Reshaping a Minibinder Interface on a DUF4325 Domain

The surface covered by the binder is a small, mixed patch. Two loops and the starts of two helices bring together several serines, a few greasy side chains, one positive charge and one negative charge. It belongs to a DUF4325 domain-containing protein from Oceanospirillaceae. The binder is a minibinder of 91 residues that lays two of its helices, the first and the fourth, across the patch. Nothing described here was ever made or tested in a laboratory; the structures are computed models, and every effect on binding is a prediction.

Target sequence: MKTYKMQEIFGIVCGDGTKALTFLKDCVLPSLQEKNSTVFDFEGVRVLSSSFSNALFGNLIINEGKSALTQIRFVNTSSLVQSEIKSGITLGLSKHSMKWHSEAITA

Starting binder sequence: NSKKNKNKLTKTEKKIVGEIVEIVEDLVEQGYFDKEVLIELRKGVKKYMKNGRALKKFLYNKFTKLLKETPKDDGDVRIILQKFIKFAKQN

The two are predicted to dock like this:
């Protein structure tokens, strides 16, 4: 099990989508590929920006699909933080499902 | 009456309003805003808590004004205010 203390990594405000994407590539995806469960601990984090949540959680879902959520837990999340995580996951689910998108809908 | 239910804050929204007040308390304590900002916020929340639409309008007006007054190099404070404004814009 791999636990990430998000406040220690990103600060009280998680606002940098570029850093989020680097973290996903270098830490989160390798851990998931090794079949480790992952915990994102948001103790001390007050808000996430949309760019951060989309970059981390949106891209996680785009790359790995919905099943990755069975390996992931979010702990110590405020309601503001939960809302933004959910927004990023929802965006990723929408984009992942578009990979088997229907043929052109009637023109 | 479904219109009456739409004007009430949900349980989650009430929690978010509480979080907004706590974060503004922290920002005032850290010197980013005058204590009058917090006093006005608390008064408005108390006044409008039972009318979610009125509360969100109050919050929107308050936080858009604060965002205009916040230096552009205070990136974290601006992100926080943008999240509060996003909440206030939701129906």

On the target, the greasy parts of the patch are V13, V47, L48 and L80. The serines S49, S50, S78, S79 and S87 offer polar groups, G15 adds a bare stretch of loop, R46 carries the positive charge and E84 the negative one.

In the starting model, helix 1 of the binder covers one side of this patch. I16 rests against target S79 and L80. E19 touches S78 and S79 and forms hydrogen bonds to the backbone of S79 and L80, with another to S79. I23 lies along R46, and D26 forms a salt bridge, a pairing of opposite charges, with the same arginine. Helix 4 covers the other side. D76 touches V13, I79 sits against V13 and S49, and I80 against V13 and V47. K83 lies against V47, hydrogen-bonds to S50 and pairs with E84, which K86 also engages through a salt bridge. In each trial below, one or two binder residues were changed in the current lead, which at first is this starting design.

Trial 1 combined two substitutions, I23W on helix 1 and I80V on helix 4. I23 had lain against target R46, and I80 had filled space beside V13 and V47. The first change brings in a large aromatic ring, while the second trims a greasy side chain slightly. Predicted binding was far weaker, and the current lead stayed as it was. The model no longer gave a reliable placement for either new residue. A poor fit for the bulky tryptophan is one possible reason, but the two changes were made together and the loss cannot be assigned to either.

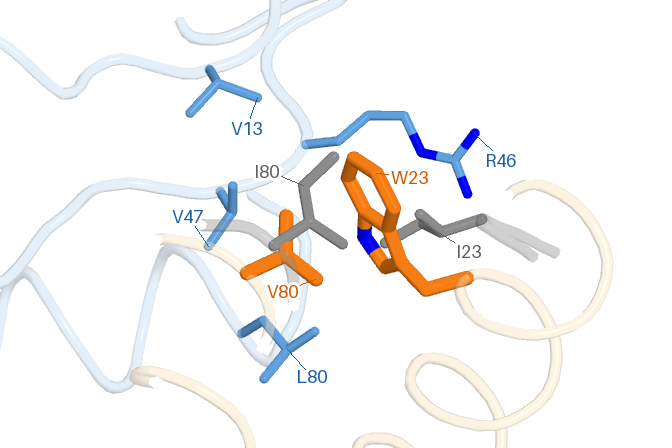
Close-up of I23W and I80V near target residues V13, R46, V47 and L80, with the old side chains in gray, the new ones in orange and the target's residues in blue. Dashes in these pictures mark polar contacts in a single prediction; the text counts only contacts that most of the models share.

Trial 2 made a single substitution on helix 4, I79S. The isoleucine had been in contact with target V13 and S49, setting a greasy side chain against a greasy neighbor at the edge of the serine-rich loop. Serine is much smaller and polar. The modelled interaction became far weaker, so I79 was kept. No dependable position at the interface could be assigned to S79 of the binder. The likely reason is the loss of nonpolar surface that had covered V13.

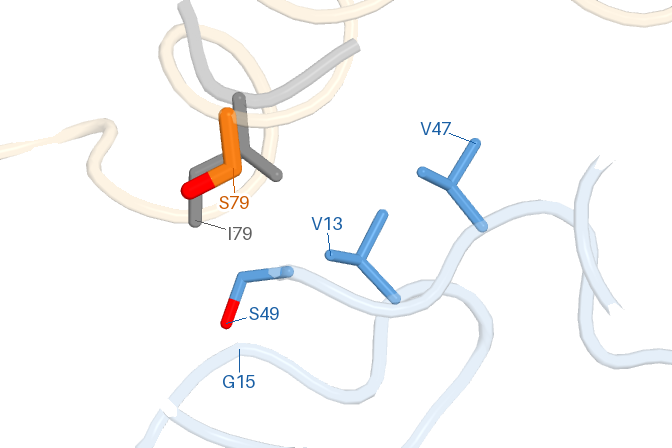
Close-up of I79S, with target residues V13, G15, V47 and S49.

Trial 3 turned to helix 3 with R53K. The arginine had no lasting contact with the target, and the substitution exchanges one long, positively charged side chain for another. Predicted binding was essentially unchanged, and the current lead was retained. The lysine made no lasting contact either. A residue away from the interface that keeps its charge would be expected to have little influence on it.

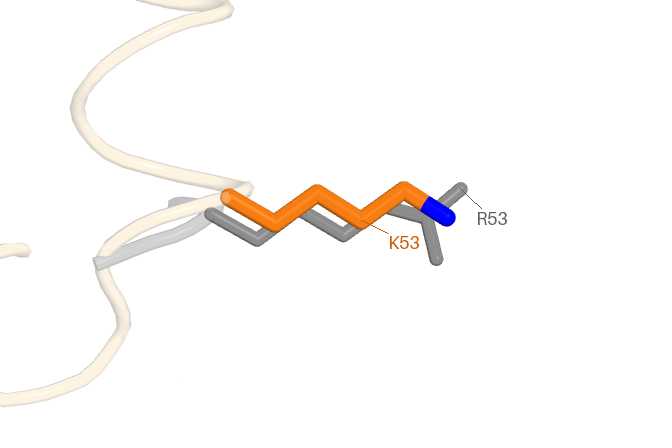
Close-up of R53K, where no target residue is close enough to be drawn.

Trial 4 tested I16L on helix 1. I16 had rested against target S79 and L80. Leucine has the same number of carbon atoms as isoleucine and is just as nonpolar, but it branches at a different point along the side chain. The outcome was a far weaker predicted interaction, and I16 stayed in the lead. The model offered no trustworthy placement for the leucine. Since greasiness and size barely differ, the shape of the side chain is the probable cause, which would imply a close fit at this spot.

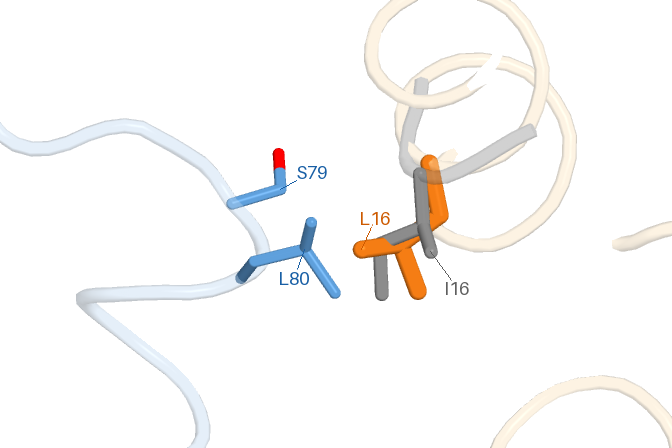
Close-up of I16L, with target residues S79 and L80.

Trial 5 changed the neighboring position, K15L. The lysine had only a slight contact with target S79. Leucine removes its positive charge and shortens the side chain. Predicted binding held level with the current lead, which was not replaced. L15 kept the same slight contact with S79. The lysine's charge therefore seems to contribute little here, as might be expected for a residue at the margin of the interface.

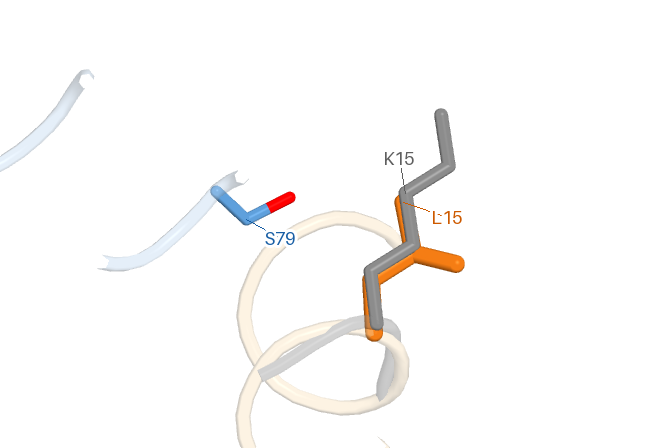
Close-up of K15L beside target residue S79.

Trial 6 placed a positive charge where a negative one had been, through E19R on helix 1. E19 had touched target S78 and S79, with hydrogen bonds to the backbone of S79 and L80 and to S79. Arginine is longer as well as oppositely charged. Binding was predicted to be far weaker, and E19 remained. The network of hydrogen bonds was not reproduced in any arrangement the model could support. Reversal of the charge is the simplest explanation.

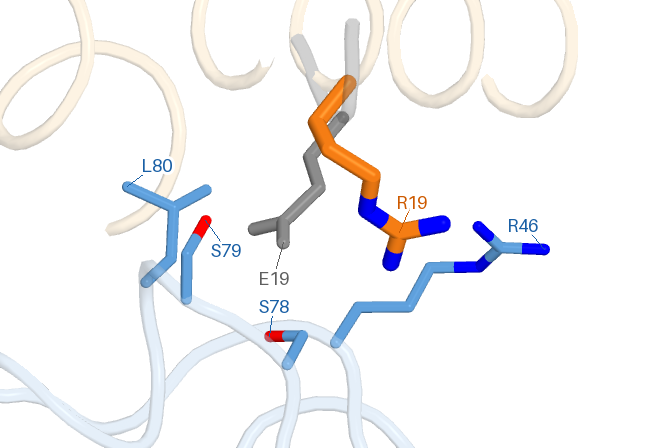
Close-up of E19R, with target residues R46, S78, S79 and L80.

Trial 7 paired I16L with E19P. In the current lead, I16 touched target S79 and L80, and E19 supplied the hydrogen bonds to S79 and L80 while resting on S78 and S79. Proline has no charged group and usually disturbs a helix when placed within it. Together the two substitutions left a far weaker modelled interaction, and neither was carried forward. Neither new residue had a reliable position. I16L had already brought a loss of this kind by itself, so how much the proline added cannot be told.

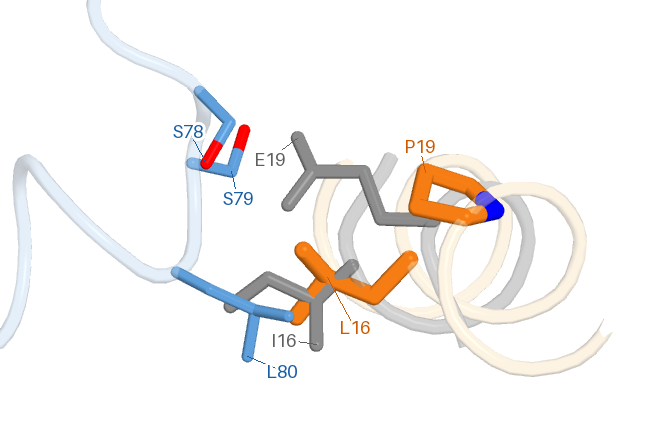
Close-up of E19P and I16L, with target residues S78, S79 and L80.

Trial 8 introduced I80R on helix 4. I80 had been in contact with target V13 and V47, two nonpolar residues. Arginine replaces a compact greasy side chain with a long, charged one. Predicted binding fell by a large margin, and the current lead kept its isoleucine. The new side chain could not be placed with any confidence. A charge set among valines is poorly matched to its surroundings, which probably accounts for the loss.

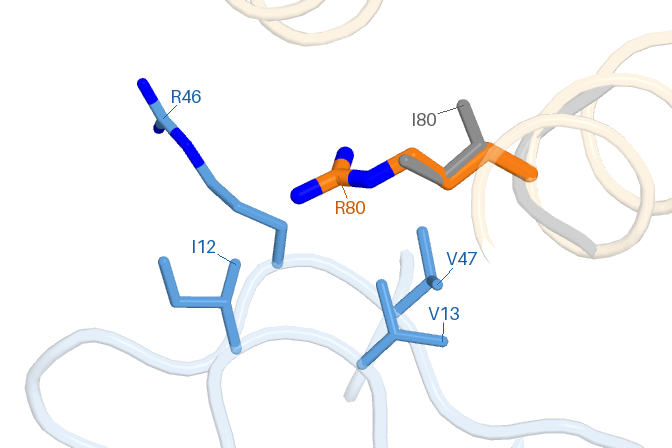
Close-up of I80R, laid onto the earlier design's pose, with target residues I12, V13, R46 and V47.

Trial 9 examined D76L, also on helix 4. The aspartate had touched target V13, an apparently odd pairing of a charged residue with a greasy one. Leucine would seem the more natural partner. The modelled interaction was nevertheless weaker, a plain loss though not a collapse, and D76 was kept. L76 still touched V13. The listed contacts do not explain the result, and it is a reminder that matching greasy with greasy is not sufficient by itself.

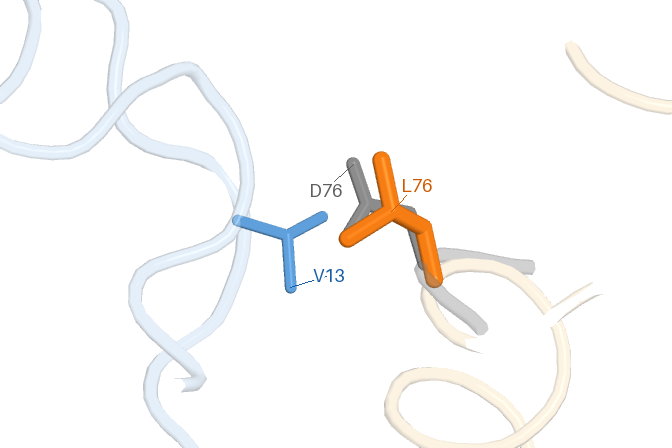
Close-up of D76L beside target residue V13.

Trial 10 combined E19Q with D76N. E19 had its contacts with target S78 and S79 and its hydrogen bonds to S79 and L80; D76 touched V13. Each substitution keeps the approximate size and shape of the side chain but removes its negative charge. Predicted binding was far weaker, and both acidic residues stayed. The interface contacts of Q19 and N76 could not be assigned reliably. Loss of negative charge is a plausible cause, but this trial does not show which position mattered.

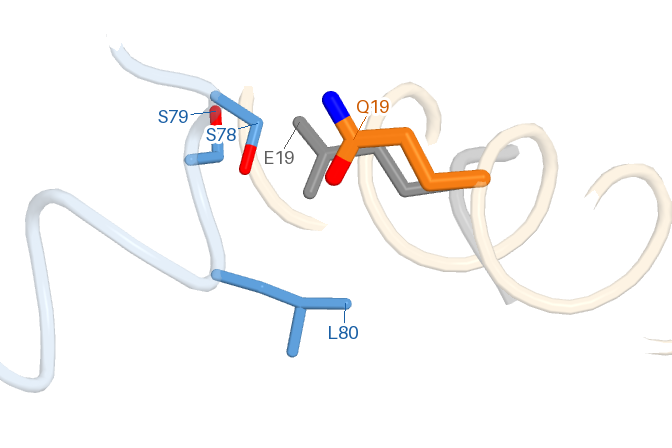
Close-up of E19Q, with target residues S78, S79 and L80.

Trial 11 made the substitution I23M on helix 1. I23 had lain along target R46. Methionine is also nonpolar, but longer and more flexible. Binding was predicted to be weaker, and the current lead was not changed. M23 touched both R46 and V47, and the binder's K86 gained a hydrogen bond to S50. These are more contacts than before, so they do not account for the loss. The flexibility of methionine may carry a cost, though that is only an inference.

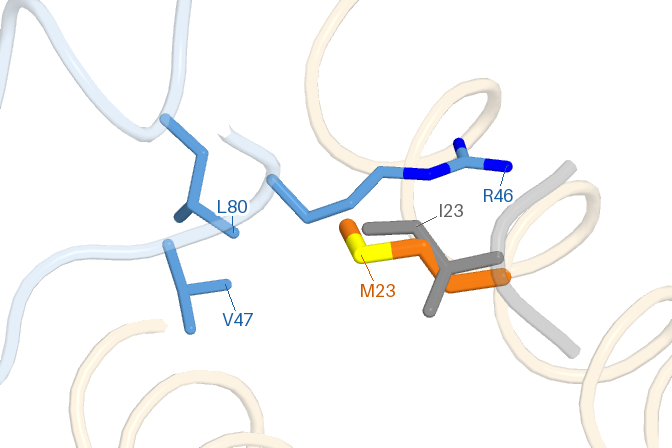
Close-up of I23M, with target residues R46, V47 and L80.

Trial 12 put an aspartate at two positions, E19D on helix 1 and I79D on helix 4. E19 had formed the hydrogen bonds to target S79 and L80 and touched S78; I79 had covered V13 and S49. The first substitution keeps the charge but shortens the side chain, while the second puts a charge in place of a greasy group. The predicted interaction was far weaker, and the lead was unaltered. No reliable contacts could be drawn for either aspartate. A charge facing V13 is a likely contributor, but the effect of E19D cannot be separated from it.

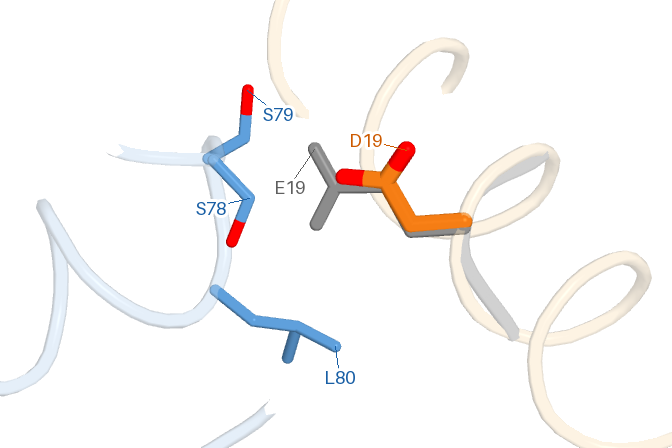
Close-up of E19D, laid onto the earlier design's pose, with target residues S78, S79 and L80.

Trial 13 changed the end of helix 1 through Q30E. The glutamine had no lasting contact with the target. Glutamate is nearly the same size but carries a negative charge. Predicted binding was stronger, and Q30E was carried forward into a new current lead. E30 showed no lasting contact of its own in this model, so contacts do not explain the gain. An added negative charge on the helix that faces the positive R46 may help through longer-range attraction.

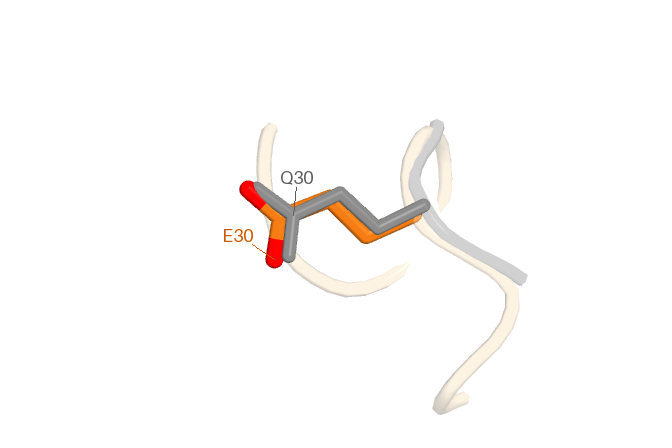
Close-up of Q30E, where no target residue is close enough to be drawn.

Trial 14, starting from the lead with E30, joined E19M to D76S. E19 still held its hydrogen bonds to target S79 and L80 and its contacts with S78 and S79, and D76 still touched V13. Methionine is similar in length to glutamate but has no charge; serine is smaller than aspartate and also uncharged. The modelled interaction became far weaker, and neither substitution was kept. Neither residue could be placed reliably. Methionine cannot take over the hydrogen bonds of a glutamate, which may be part of the reason, but the share due to D76S is unknown.

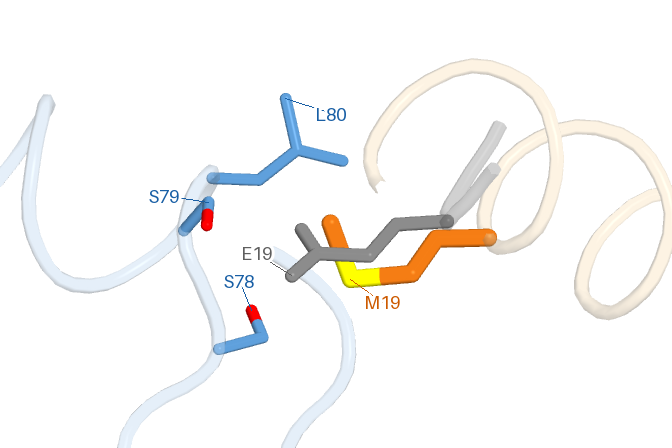
Close-up of E19M, with target residues S78, S79 and L80.

Trial 15 tried E19T alone. The glutamate's contacts with target S78 and S79 and its hydrogen bonds to S79 and L80 were again at stake. Threonine can form hydrogen bonds, but it is shorter and uncharged. Predicted binding was far weaker, and E19 stayed in the lead. T19 made only faint contact with S78, S79 and L80, and the hydrogen bonds were gone. The binder's F84 newly touched L80, without making up the difference. The threonine is probably too short to do the glutamate's work.

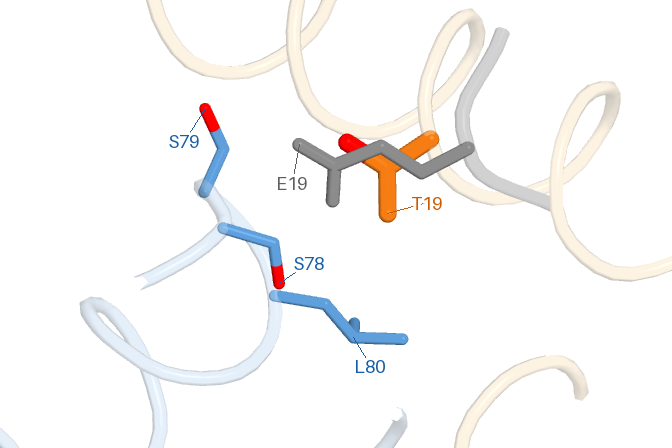
Close-up of E19T, with target residues S78, S79 and L80.

Trial 16 returned to position 15 with K15F. The lysine had a slight contact with target S79. Phenylalanine exchanges a flexible charged chain for a rigid aromatic ring. The predicted interaction was weaker, and K15 was retained. F15 had the same slight contact with S79 as the lysine, so the contacts leave the loss unexplained. Since leucine had been tolerated here, the bulk of the ring is a more likely cause than the missing charge.

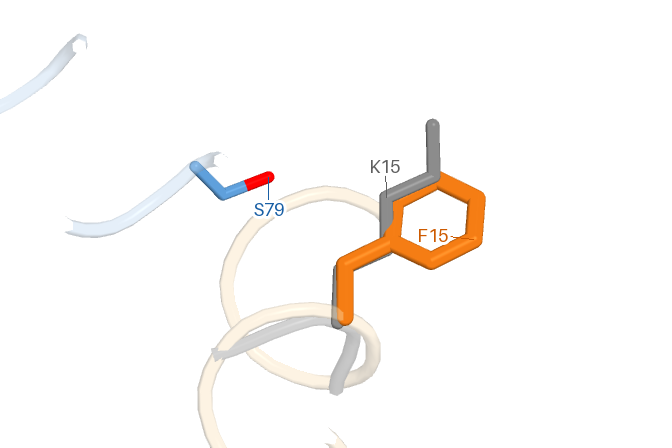
Close-up of K15F beside target residue S79.

Trial 17 made E19Q by itself. Glutamine keeps nearly the full length of the glutamate that had hydrogen-bonded to target S79 and L80 and touched S78, and it can form hydrogen bonds too; what it lacks is the negative charge. Binding was predicted to be far weaker, and the lead was kept. No dependable set of contacts remained for Q19. With size almost constant, the charge itself appears to matter. This also shows that E19Q alone is enough to cause a large loss like the one seen when it was joined to D76N.

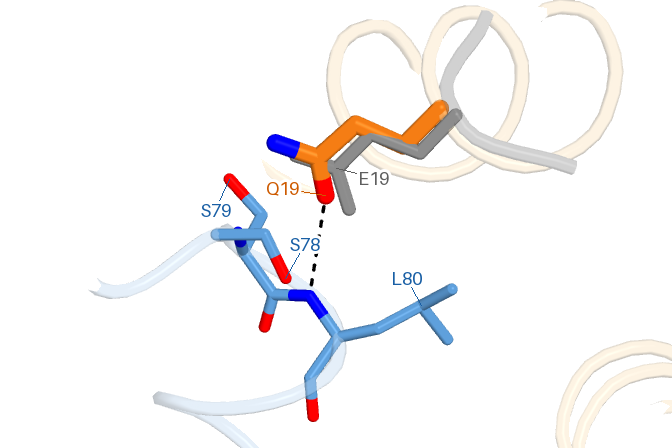
Close-up of E19Q, with target residues S78, S79 and L80.

Trial 18 combined F33L, in a loop, with K83V on helix 4. F33 had no lasting contact with the target. K83 lay against target V47 and S49, hydrogen-bonded to S50 and formed a salt bridge with E84. Valine is shorter and nonpolar, so it can form neither of those polar links. Predicted binding was stronger, and both substitutions were carried forward into a new current lead. V83 kept its contact with V47, L33 had no lasting contact, and I79 gained one with G15. A greasy side chain suits V47, which may have outweighed the lost polar links, but the gain belongs to the pair and cannot be divided.

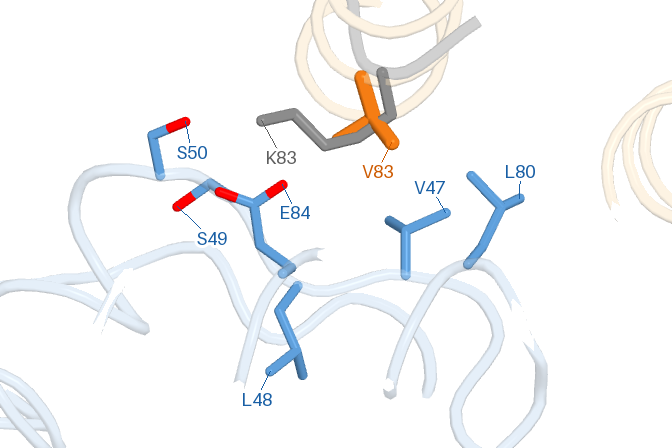
Close-up of K83V, with target residues V47, L48, S49, S50, L80 and E84.

Trial 19 substituted N5D in the loop before helix 1. The asparagine had no lasting contact with the target, and aspartate adds a negative charge at nearly the same size. The modelled interaction was about as strong as before, and the lead was not replaced. D5 made no lasting contact either. At a position this remote from the patch, a new charge seems to have little to act on.

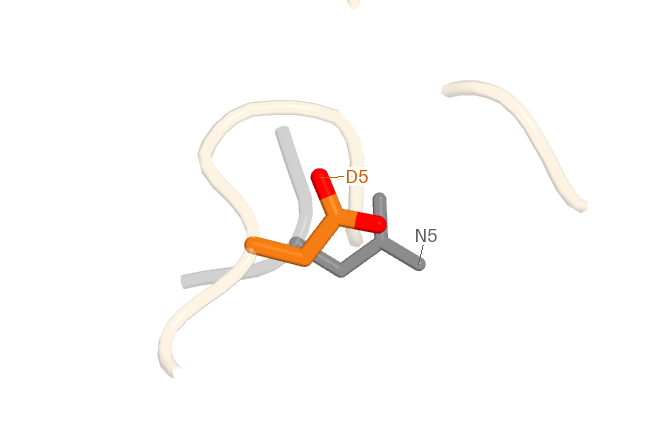
Close-up of N5D, where no target residue is close enough to be drawn.

The best design overall is therefore the starting binder with Q30E, F33L and K83V. Its predicted binding is far stronger than that of the start, and its modelled interface is well defined.

Final binder sequence: NSKKNKNKLTKTEKKIVGEIVEIVEDLVEEGYLDKEVLIELRKGVKKYMKNGRALKKFLYNKFTKLLKETPKDDGDVRIILQVFIKFAKQN

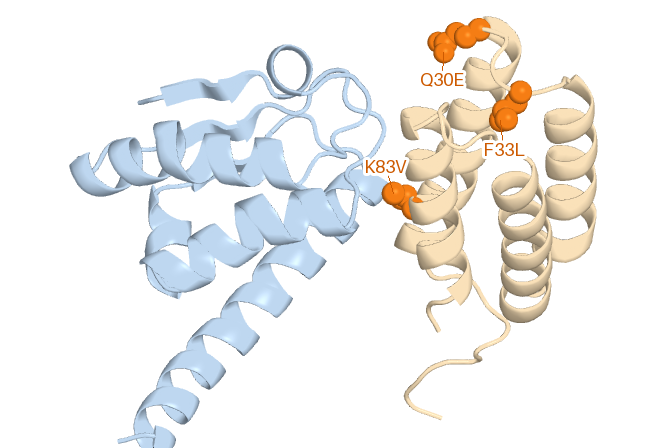
The whole final complex, with the target in pale blue, the binder in pale orange and the side chains that differ from the start as orange spheres.

What this target wants from a binder, as far as the predictions show, is a precise helix 1 and a largely greasy helix 4. At position 19 they favor glutamate, which reaches the backbone of target S79 and L80. Arginine, glutamine and threonine each brought a large loss alone, so both negative charge and length seem to count. Proline, aspartate and methionine were tried only alongside other changes.

At position 16, against S79 and L80, isoleucine is favored, and even leucine was poorly tolerated. At position 23, beside R46, isoleucine was favored over methionine; tryptophan was tried only together with I80V. Near the same arginine, negative charge looks welcome. D26 pairs with R46 throughout, though it was never varied, and in the final model E30 forms a salt bridge with it too. Position 15 is at the margin, where leucine did no harm but phenylalanine did.

On helix 4, positions 79 and 80 call for greasy side chains against V13 and V47; serine at the first and arginine at the second were both costly. Position 76 favored aspartate over leucine for reasons the contacts do not reveal. Valine at position 83 suits V47, with the reservation that it arrived together with F33L. Losing the lysine there did not leave E84 without a partner, since K86 still pairs with it and also hydrogen-bonds to S50.

The predictions therefore advise against placing charge beside the valines, removing the negative charge at position 19, or assuming that a similar greasy residue will fit as well as the original. Away from the interface, R53K and N5D changed little, but Q30E shows that a position without a visible contact can still matter.